# A minibinder against an archaeal TusA family sulfurtransferase

The target is a sulfurtransferase of the TusA family from Archaea, and the binder is a helical protein of 75 residues.

Target sequence: MTEHKLDITGKICPYCLLLVRKKVKTISSGDKLVVMTDHPPAATDTIPHDMKKQGNDISSEKVEPGLWKLIITKK

Starting design: MDLELLEAFAEMVMDDKGDPRAYRLAAKLRDLVRSGDPSYWDVAQRLAEAMKDKDPILYRVGKSILENLERERNQ

The two are predicted to dock like this:
């Protein structure tokens, strides 16, 4: 199991989901991807919904006002 | 350049595997982008529009990419 990082702060639609999907394709099953985002719809809605649709596990935590940390585990 | 985003969009549609016609159109888009064929523009518009009734998130992703590309081409 390896932990990967992706910083997408400053990105909005359509970039947030595209960048996460692209990164997830490059990691192995069982790996974790830690995503930092400052775009609320992506953090609370778009990315979690799409990751669950793909069968991945995801958690979302607001770590500061306007900043979220998403932890994705690739299945 | 945002052409990488069109390729990523096509791959998202293909990964979902929900509609054989959308899959074929997405595969065509990916190949046209990779080859530099200017026909990618028309195919990308058709693919994004095909998502309108099938996946609102993918529709908005595709539409946003095309709008950004159109503005860049017209500047």
């Amino acid at each position: 199991m390896t932990e990967h990082k992706l910083d997408i702060t400053g990105k909005i639609c359509p970039y947030c989901l595209l960048l996460v999907r692209k990164k997830v394709k490059t990691i192995s099953s069982g790996d974790k991807l830690v995503v930092m985002t400052d775009h609320p719809p992506a953090a609370t809605d778009t990315i979690p919904h799409d990751m669950k649709k793909q069968g991945n596990d995801i958690s979302s935590e607001k770590v500061e006002p306007g900043l979220w940390k998403l932890i994705i585990t690739k299945k | 350049m945002d052409l990488e985003l069109l390729e990523a969009f096509a791959e998202m549609v293909m990964d979902d595997k929900g509609d054989p016609r959308a899959y074929r159109l997405a595969a065509k888009l990916r190949d046209l982008v990779r080859s530099g064929d200017p026909s990618y523009w028309d195919v990308a518009q058709r693919l994004a529009e095909a998502m309108k009734d099938k996946d609102p998130i993918l529709y908005r992703v595709g539409k946003s990419i095309l709008e950004n590309l159109e503005r860049e081409r017209n500047q």

All structures and outcomes here are predicted by a model, and none has been tested in the laboratory.

The starting design rests on the target through helices 1 and 4. On helix 1, binder L5 lies against target Y15 and L18, while binder M12 covers target L17, L18 and R21 and makes a backbone hydrogen bond to R21. On helix 4, binder V61 meets target L18, S64 meets target P14, and I65 touches both. Salt bridges surround this patch: binder E4 to target K22, E11 to target K25, and, from the binder's loops, D16 to target R21 and K53 and D55 to target K53.

Each variant is made from the best design so far, called the parent, and compared with it. Substitutions always refer to the binder.

## L5→F

With L5→F, predicted affinity is about unchanged, and the parent stays. Phenylalanine offers a larger nonpolar surface where leucine touches target Y15 and L18, but the variant cannot be placed reliably, so the ring's contacts are unknown.

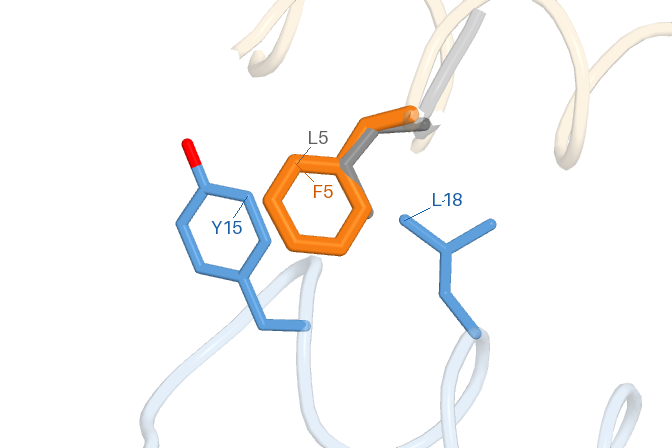
L5→F beside target Y15 and L18, with the old side chain gray, the new one orange and target residues blue. Only one of the repeated predictions is pictured each time, with dashes for its possible hydrogen bonds; some don't hold up in repeat predictions, and the text doesn't count them.

## E4→A + A8→I

The pair E4→A + A8→I ranks level with the parent and is not kept. Helix 1 gives up the acid that pairs with target K22 and gains bulk where alanine grazes target L18. The binding geometry is uncertain, and the substitutions could either cancel or each matter little.

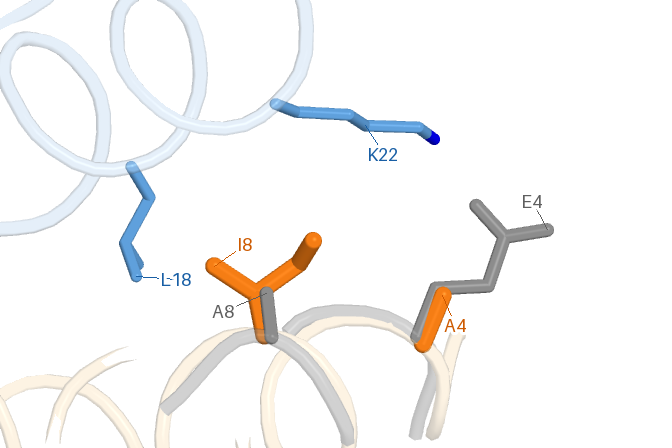
E4→A + A8→I near target L18 and K22, with the variant laid onto the parent's pose.

## L5→F + A22→F + D55→H

Combining L5→F + A22→F + D55→H lowers the rank. Histidine replaces the loop acid that pairs with target K53, whereas binder A22, on helix 2, has no lasting target contact. Since L5→F alone is neutral, suspicion falls on the other two, though no dependable structure separates them.

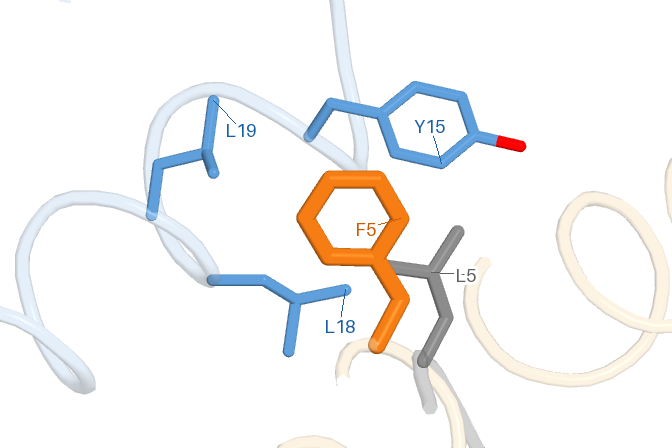
L5→F with target Y15, L18 and L19.

## L5→E + R60→M + V61→S

The L5→E + R60→M + V61→S variant is less likely to bind, by the model. In the parent, L5 and V61 both cover target L18, and R60 only brushes target C13. Polar replacements plausibly suit this nonpolar patch poorly, but the variant's placement is unresolved.

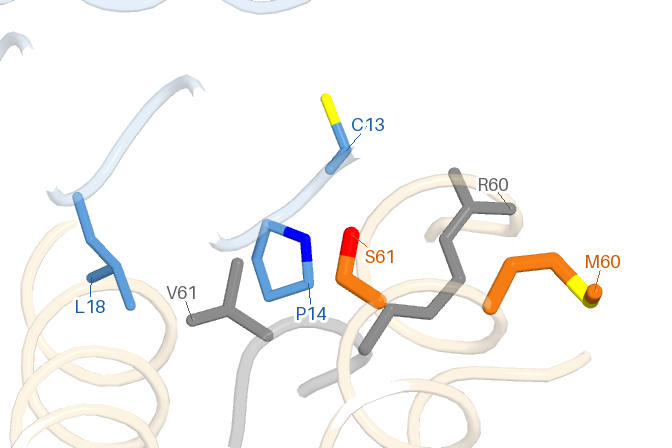
R60→M and V61→S with target C13, P14 and L18.

## E11→W

Predicted affinity decreases with E11→W. A bulky, neutral ring on helix 1 cannot reproduce the glutamate's salt bridge to target K25. That loss is a reasonable explanation, although the model gives no reliable position for the tryptophan.

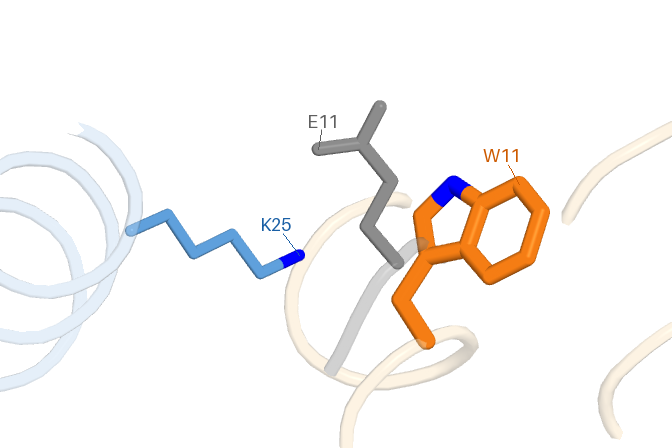
E11→W beside target K25.

## M12→K + D15→Q + S64→I

Together, M12→K + D15→Q + S64→I rank below the parent. Lysine puts a positive charge where methionine lies against target L17, L18 and R21, and glutamine removes an acid near target R21 and K25. Isoleucine adds bulk by target P14. Charge mismatch may contribute, but the new contacts cannot be established.

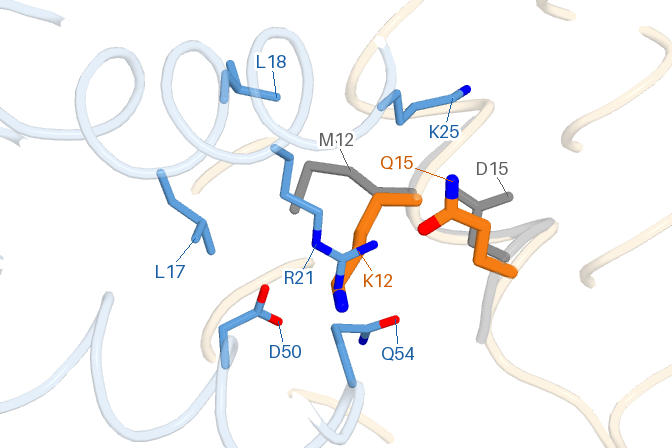
M12→K and D15→Q, laid onto the parent's pose, with target L17, L18, R21, K25, D50 and Q54.

## S64→M

S64→M leaves the rank essentially where it is and is not adopted. The serine on helix 4 sits against target P14. A longer, less polar side chain brings no evident advantage, and how this variant docks remains unclear.

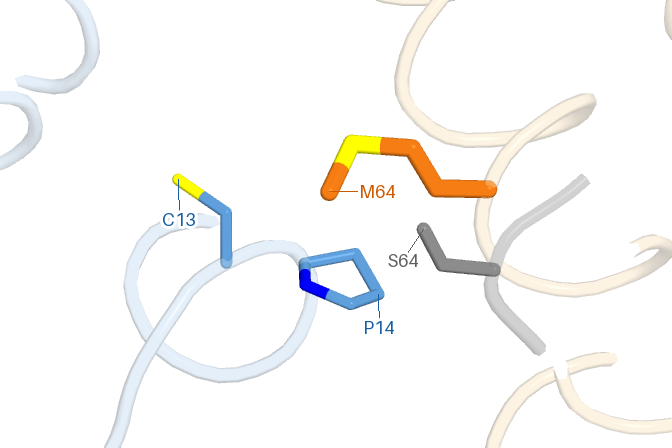
S64→M next to target C13 and P14.

## F9→W + S64→T

By the model, F9→W + S64→T is about as likely to bind as the parent. The substitutions enlarge a ring that skims target L18 and add a methyl group near target P14. No well-defined complex emerges, and the starting design remains the parent.

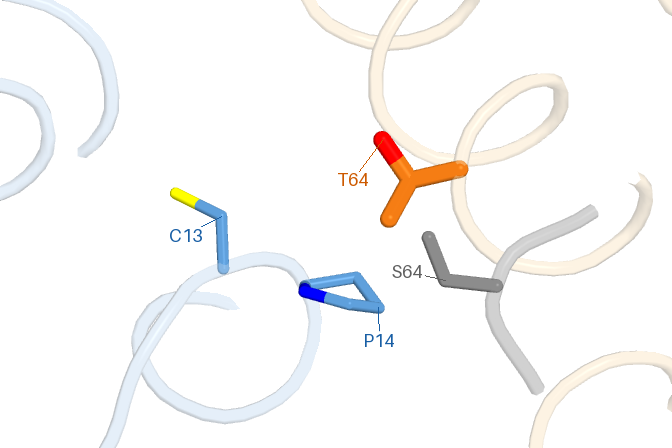
S64→T next to target C13 and P14.

## A8→D + N68→R

With A8→D + N68→R, predicted affinity increases greatly, and the variant becomes the parent. Both old residues make only glancing contact. On helix 1, D8 now rests on target L18 and forms a salt bridge with target K22. On helix 4, the long side chain of R68 lies against target Y15, an aromatic partner well suited to arginine.

These gains apparently outweigh the withdrawal of binder V61 and I65 from target L18. Neither substitution appears alone, so the credit belongs to the pair.

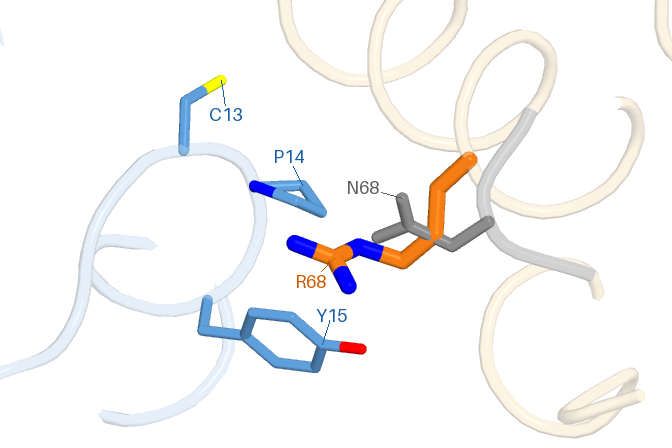
N68→R with target C13, P14 and Y15.

## L58→Y

L58→Y ranks higher and is carried forward. Leucine at this helix 4 position hardly reaches target R21, whereas tyrosine lies against target D50 and hydrogen-bonds to it. A ring tipped with a hydroxyl seems a better match for this polar surface.

Neighboring contacts also adjust. Target R21 exchanges a salt bridge with binder D16 for one with D15, binder D16 settles against target K53, and binder D55 hydrogen-bonds to target H49. Binder M12 loses its contact with target L17 and its backbone bond to R21.

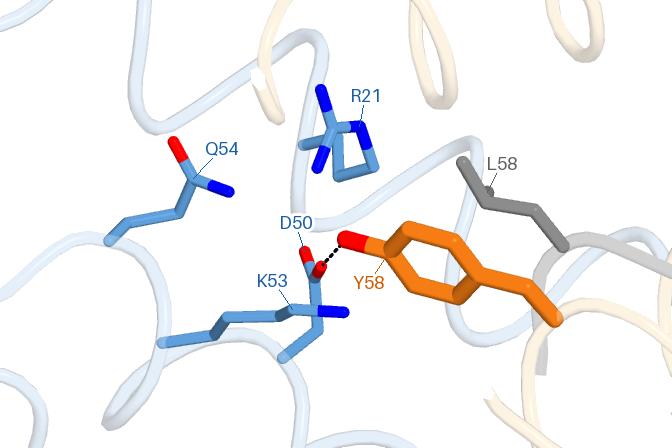
L58→Y among target R21, D50, K53 and Q54.

## D15→T + R68→F

D15→T + R68→F makes binding less likely, by the model. Threonine gives up the aspartate's salt bridges to target R21 and K25, and the bridge from binder D8 to target K22 also disappears. Phenylalanine keeps contact with target Y15 and adds P14, which suggests that extra nonpolar contact does not repay the lost charge pairing.

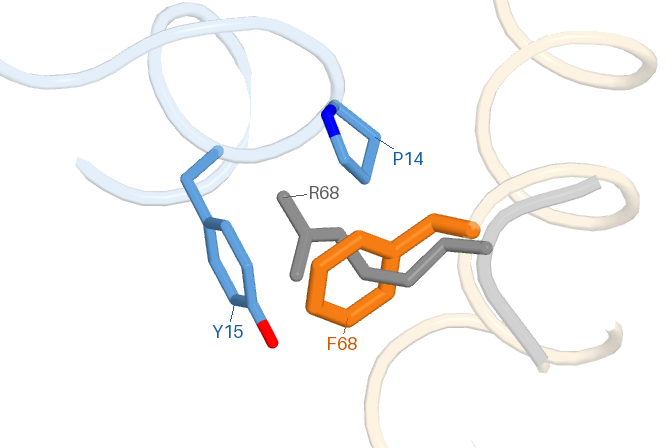
R68→F against target P14 and Y15.

## K28→R

Predicted affinity holds steady with K28→R, which is not retained. Neither side chain makes a persistent target contact from helix 2, and the charge is conserved.

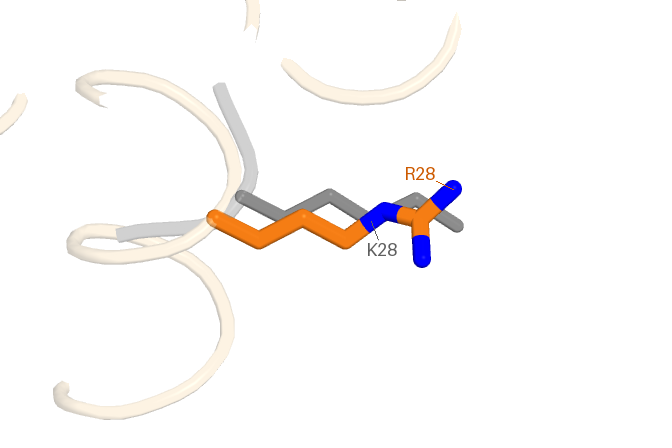
K28→R, with no target residue close enough to be drawn.

## L5→I + R60→N

The L5→I + R60→N variant ranks lower. Isoleucine keeps the contact with target Y15 and also reaches L18. In this parent, however, R60 forms a salt bridge with target D45, and the shorter, neutral asparagine finds no stable partner. The missing bridge is a plausible cause, though it is not isolated.

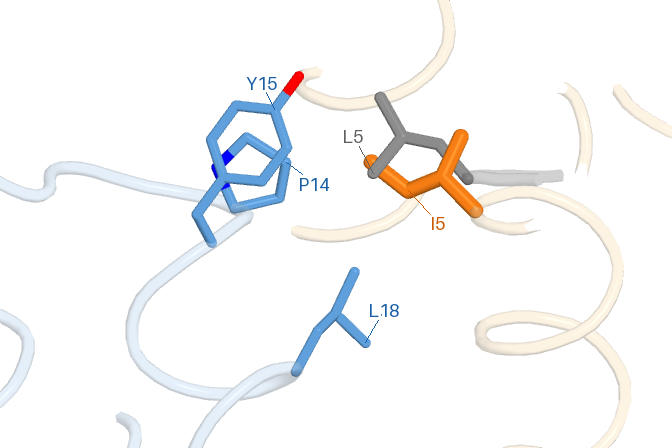
L5→I with target P14, Y15 and L18.

## Y23→R + V61→I + S64→T

Predicted affinity increases with Y23→R + V61→I + S64→T, and all three pass into the new parent. Position 23, on helix 2, stays clear of the target. Where valine makes only marginal contact, I61 fits against target L17 and L18. T64 lies against target C13 and P14, giving up the serine's hydrogen bond to the C13 backbone.

Binder M12 also regains target L17 and L18, while the links from binder D15 to target R21 and from binder D55 to target H49 are lost. Fuller coverage of the nonpolar patch may explain the gain, but no single substitution can claim it.

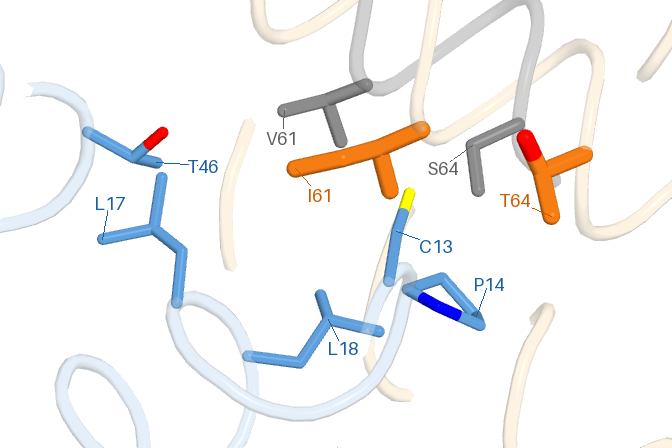
V61→I and S64→T with target C13, P14, L17, L18 and T46.

## M12→Q + D16→A

M12→Q + D16→A ranks far lower. Glutamine puts a polar amide where methionine covers target L17, L18 and R21. Alanine cannot supply the aspartate's salt bridge to target K53 or its hydrogen bond to Q54, although it removes a like charge near target D50. Either substitution could be costly, and the model finds no trustworthy arrangement for the complex.

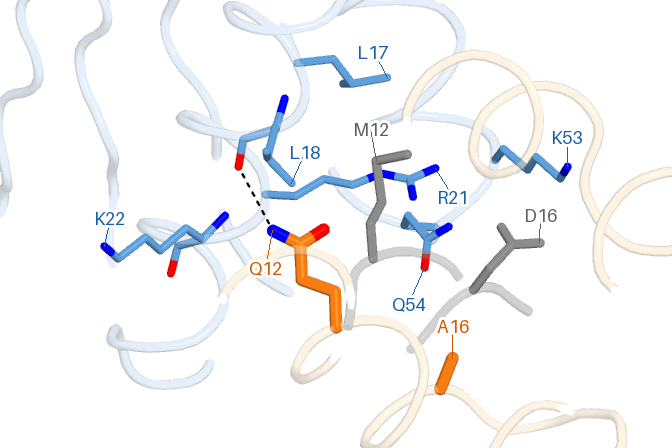
M12→Q + D16→A with target L17, L18, R21, K22, K53 and Q54.

## L5→F + R60→L + R68→S

With L5→F + R60→L + R68→S, predicted affinity decreases sharply. Serine loses both the arginine's close contact with target Y15 and its hydrogen bond there. The binder shifts, with F5 on target Y15 and L18 and L60 on target P14. New polar contacts form, but binder E4 loses its bridge to target K22 and binder M12 leaves target L17. The shortening at position 68 may be responsible, although the shift complicates attribution.

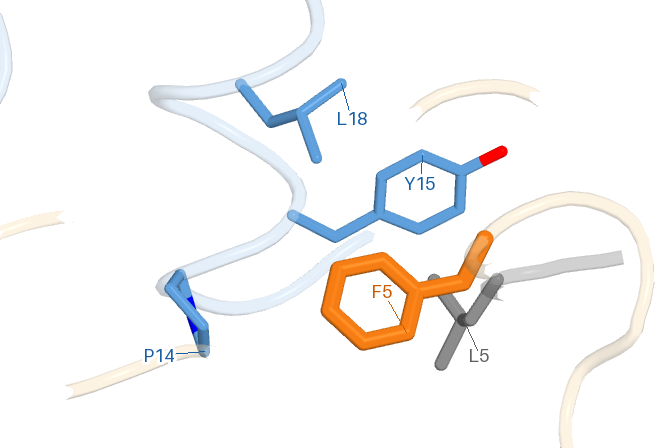
L5→F with target P14, Y15 and L18, with the parent laid onto the new pose.

## K17→V + Y58→K + L66→I

The model finds K17→V + Y58→K + L66→I much less likely to bind. In the parent, loop residue K17 touches target Q54 and makes a backbone hydrogen bond to it. Binder Y58 lies against target L17 and D50 and hydrogen-bonds to R21, D50 and Q54. Neither replacement holds on to the target, and position 66 stays outside the interface, so loss of this polar network is the likely cause.

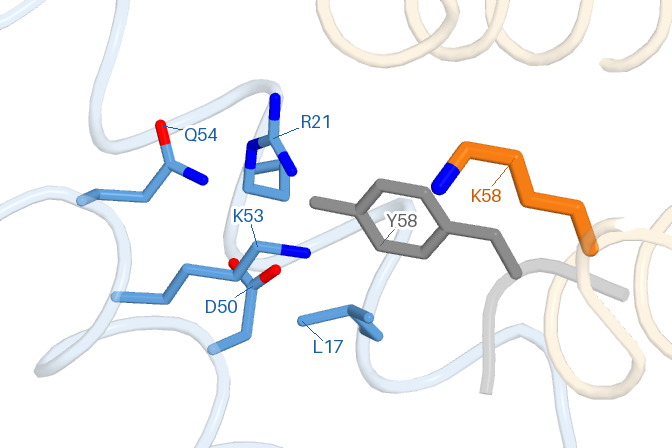
Y58→K among target L17, R21, D50, K53 and Q54.

## K17→T + I61→F

A large drop in rank follows K17→T + I61→F. Threonine alters the loop that meets target Q54, and phenylalanine may be too bulky for the space isoleucine fills against target L17 and L18. Without a reliable placement, both explanations remain tentative.

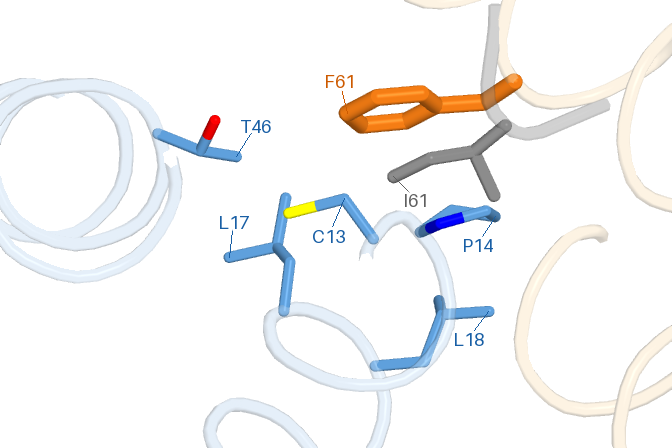
I61→F with target C13, P14, L17, L18 and T46.

## Y58→L

The reversion Y58→L greatly decreases predicted affinity, so tyrosine stays. Leucine only grazes target R21 and has no hydroxyl to bond with R21, D50 and Q54. Binder K17 also loses hold of target Q54, and a restored salt bridge from binder D16 to target R21 does not compensate. This single substitution isolates the tyrosine's value and suggests that it also helps position the nearby loop.

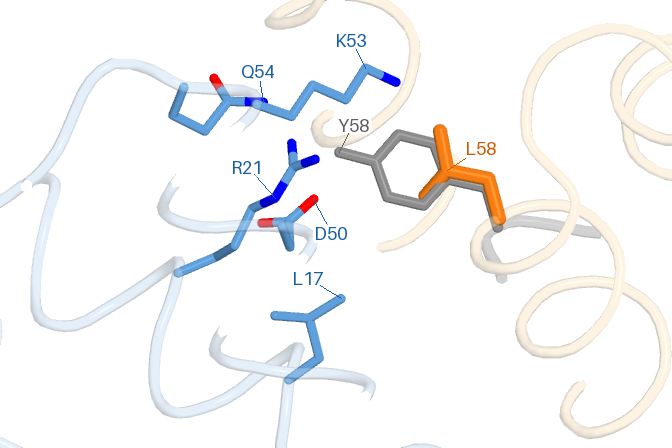
Y58→L among target L17, R21, D50, K53 and Q54.

## The final design

The best design carries A8→D + Y23→R + L58→Y + V61→I + S64→T + N68→R. It ranks far higher than the start, and its interface is predicted with confidence.

Final sequence: MDLELLEDFAEMVMDDKGDPRARRLAAKLRDLVRSGDPSYWDVAQRLAEAMKDKDPIYYRIGKTILERLERERNQ

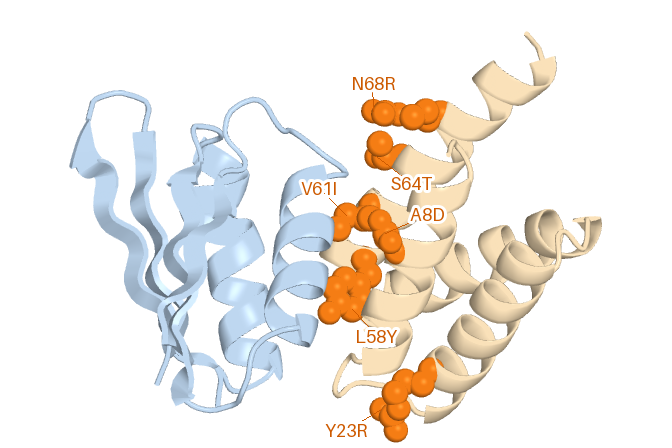
The final complex, with the target pale blue, the binder pale orange and side chains that differ from the start as orange spheres.

## What this target wants from a binder

The predictions favor a nonpolar center with a complementary polar rim. Binder M12 and I61 cover target L17 and L18, while binder T64, I65 and L5 cover the stretch from target C13 to Y15. Medium-sized, largely nonpolar side chains suit these sites, joined by an arginine at binder position 68 that lies against target Y15 and hydrogen-bonds to it.

The clearest single preference is tyrosine at binder position 58, linking target R21, D50 and Q54, with binder K17 also holding Q54 and I57 resting on target T46 and H49. Around the rim, the model favors acids facing the target's lysines: E4 and D8 for target K22, D15 for target K25, and D16 and D55 for target K53.

The predictions argue against leucine at binder position 58 and tryptophan at 11. With less certainty, because the substitutions come in groups, they also disfavor lysine at 58, polar residues at 12, serine or phenylalanine at 61, serine at 68, and removal of the acids at 15, 16 and 55. Added bulk alone at 5 or 64 brings no predicted benefit.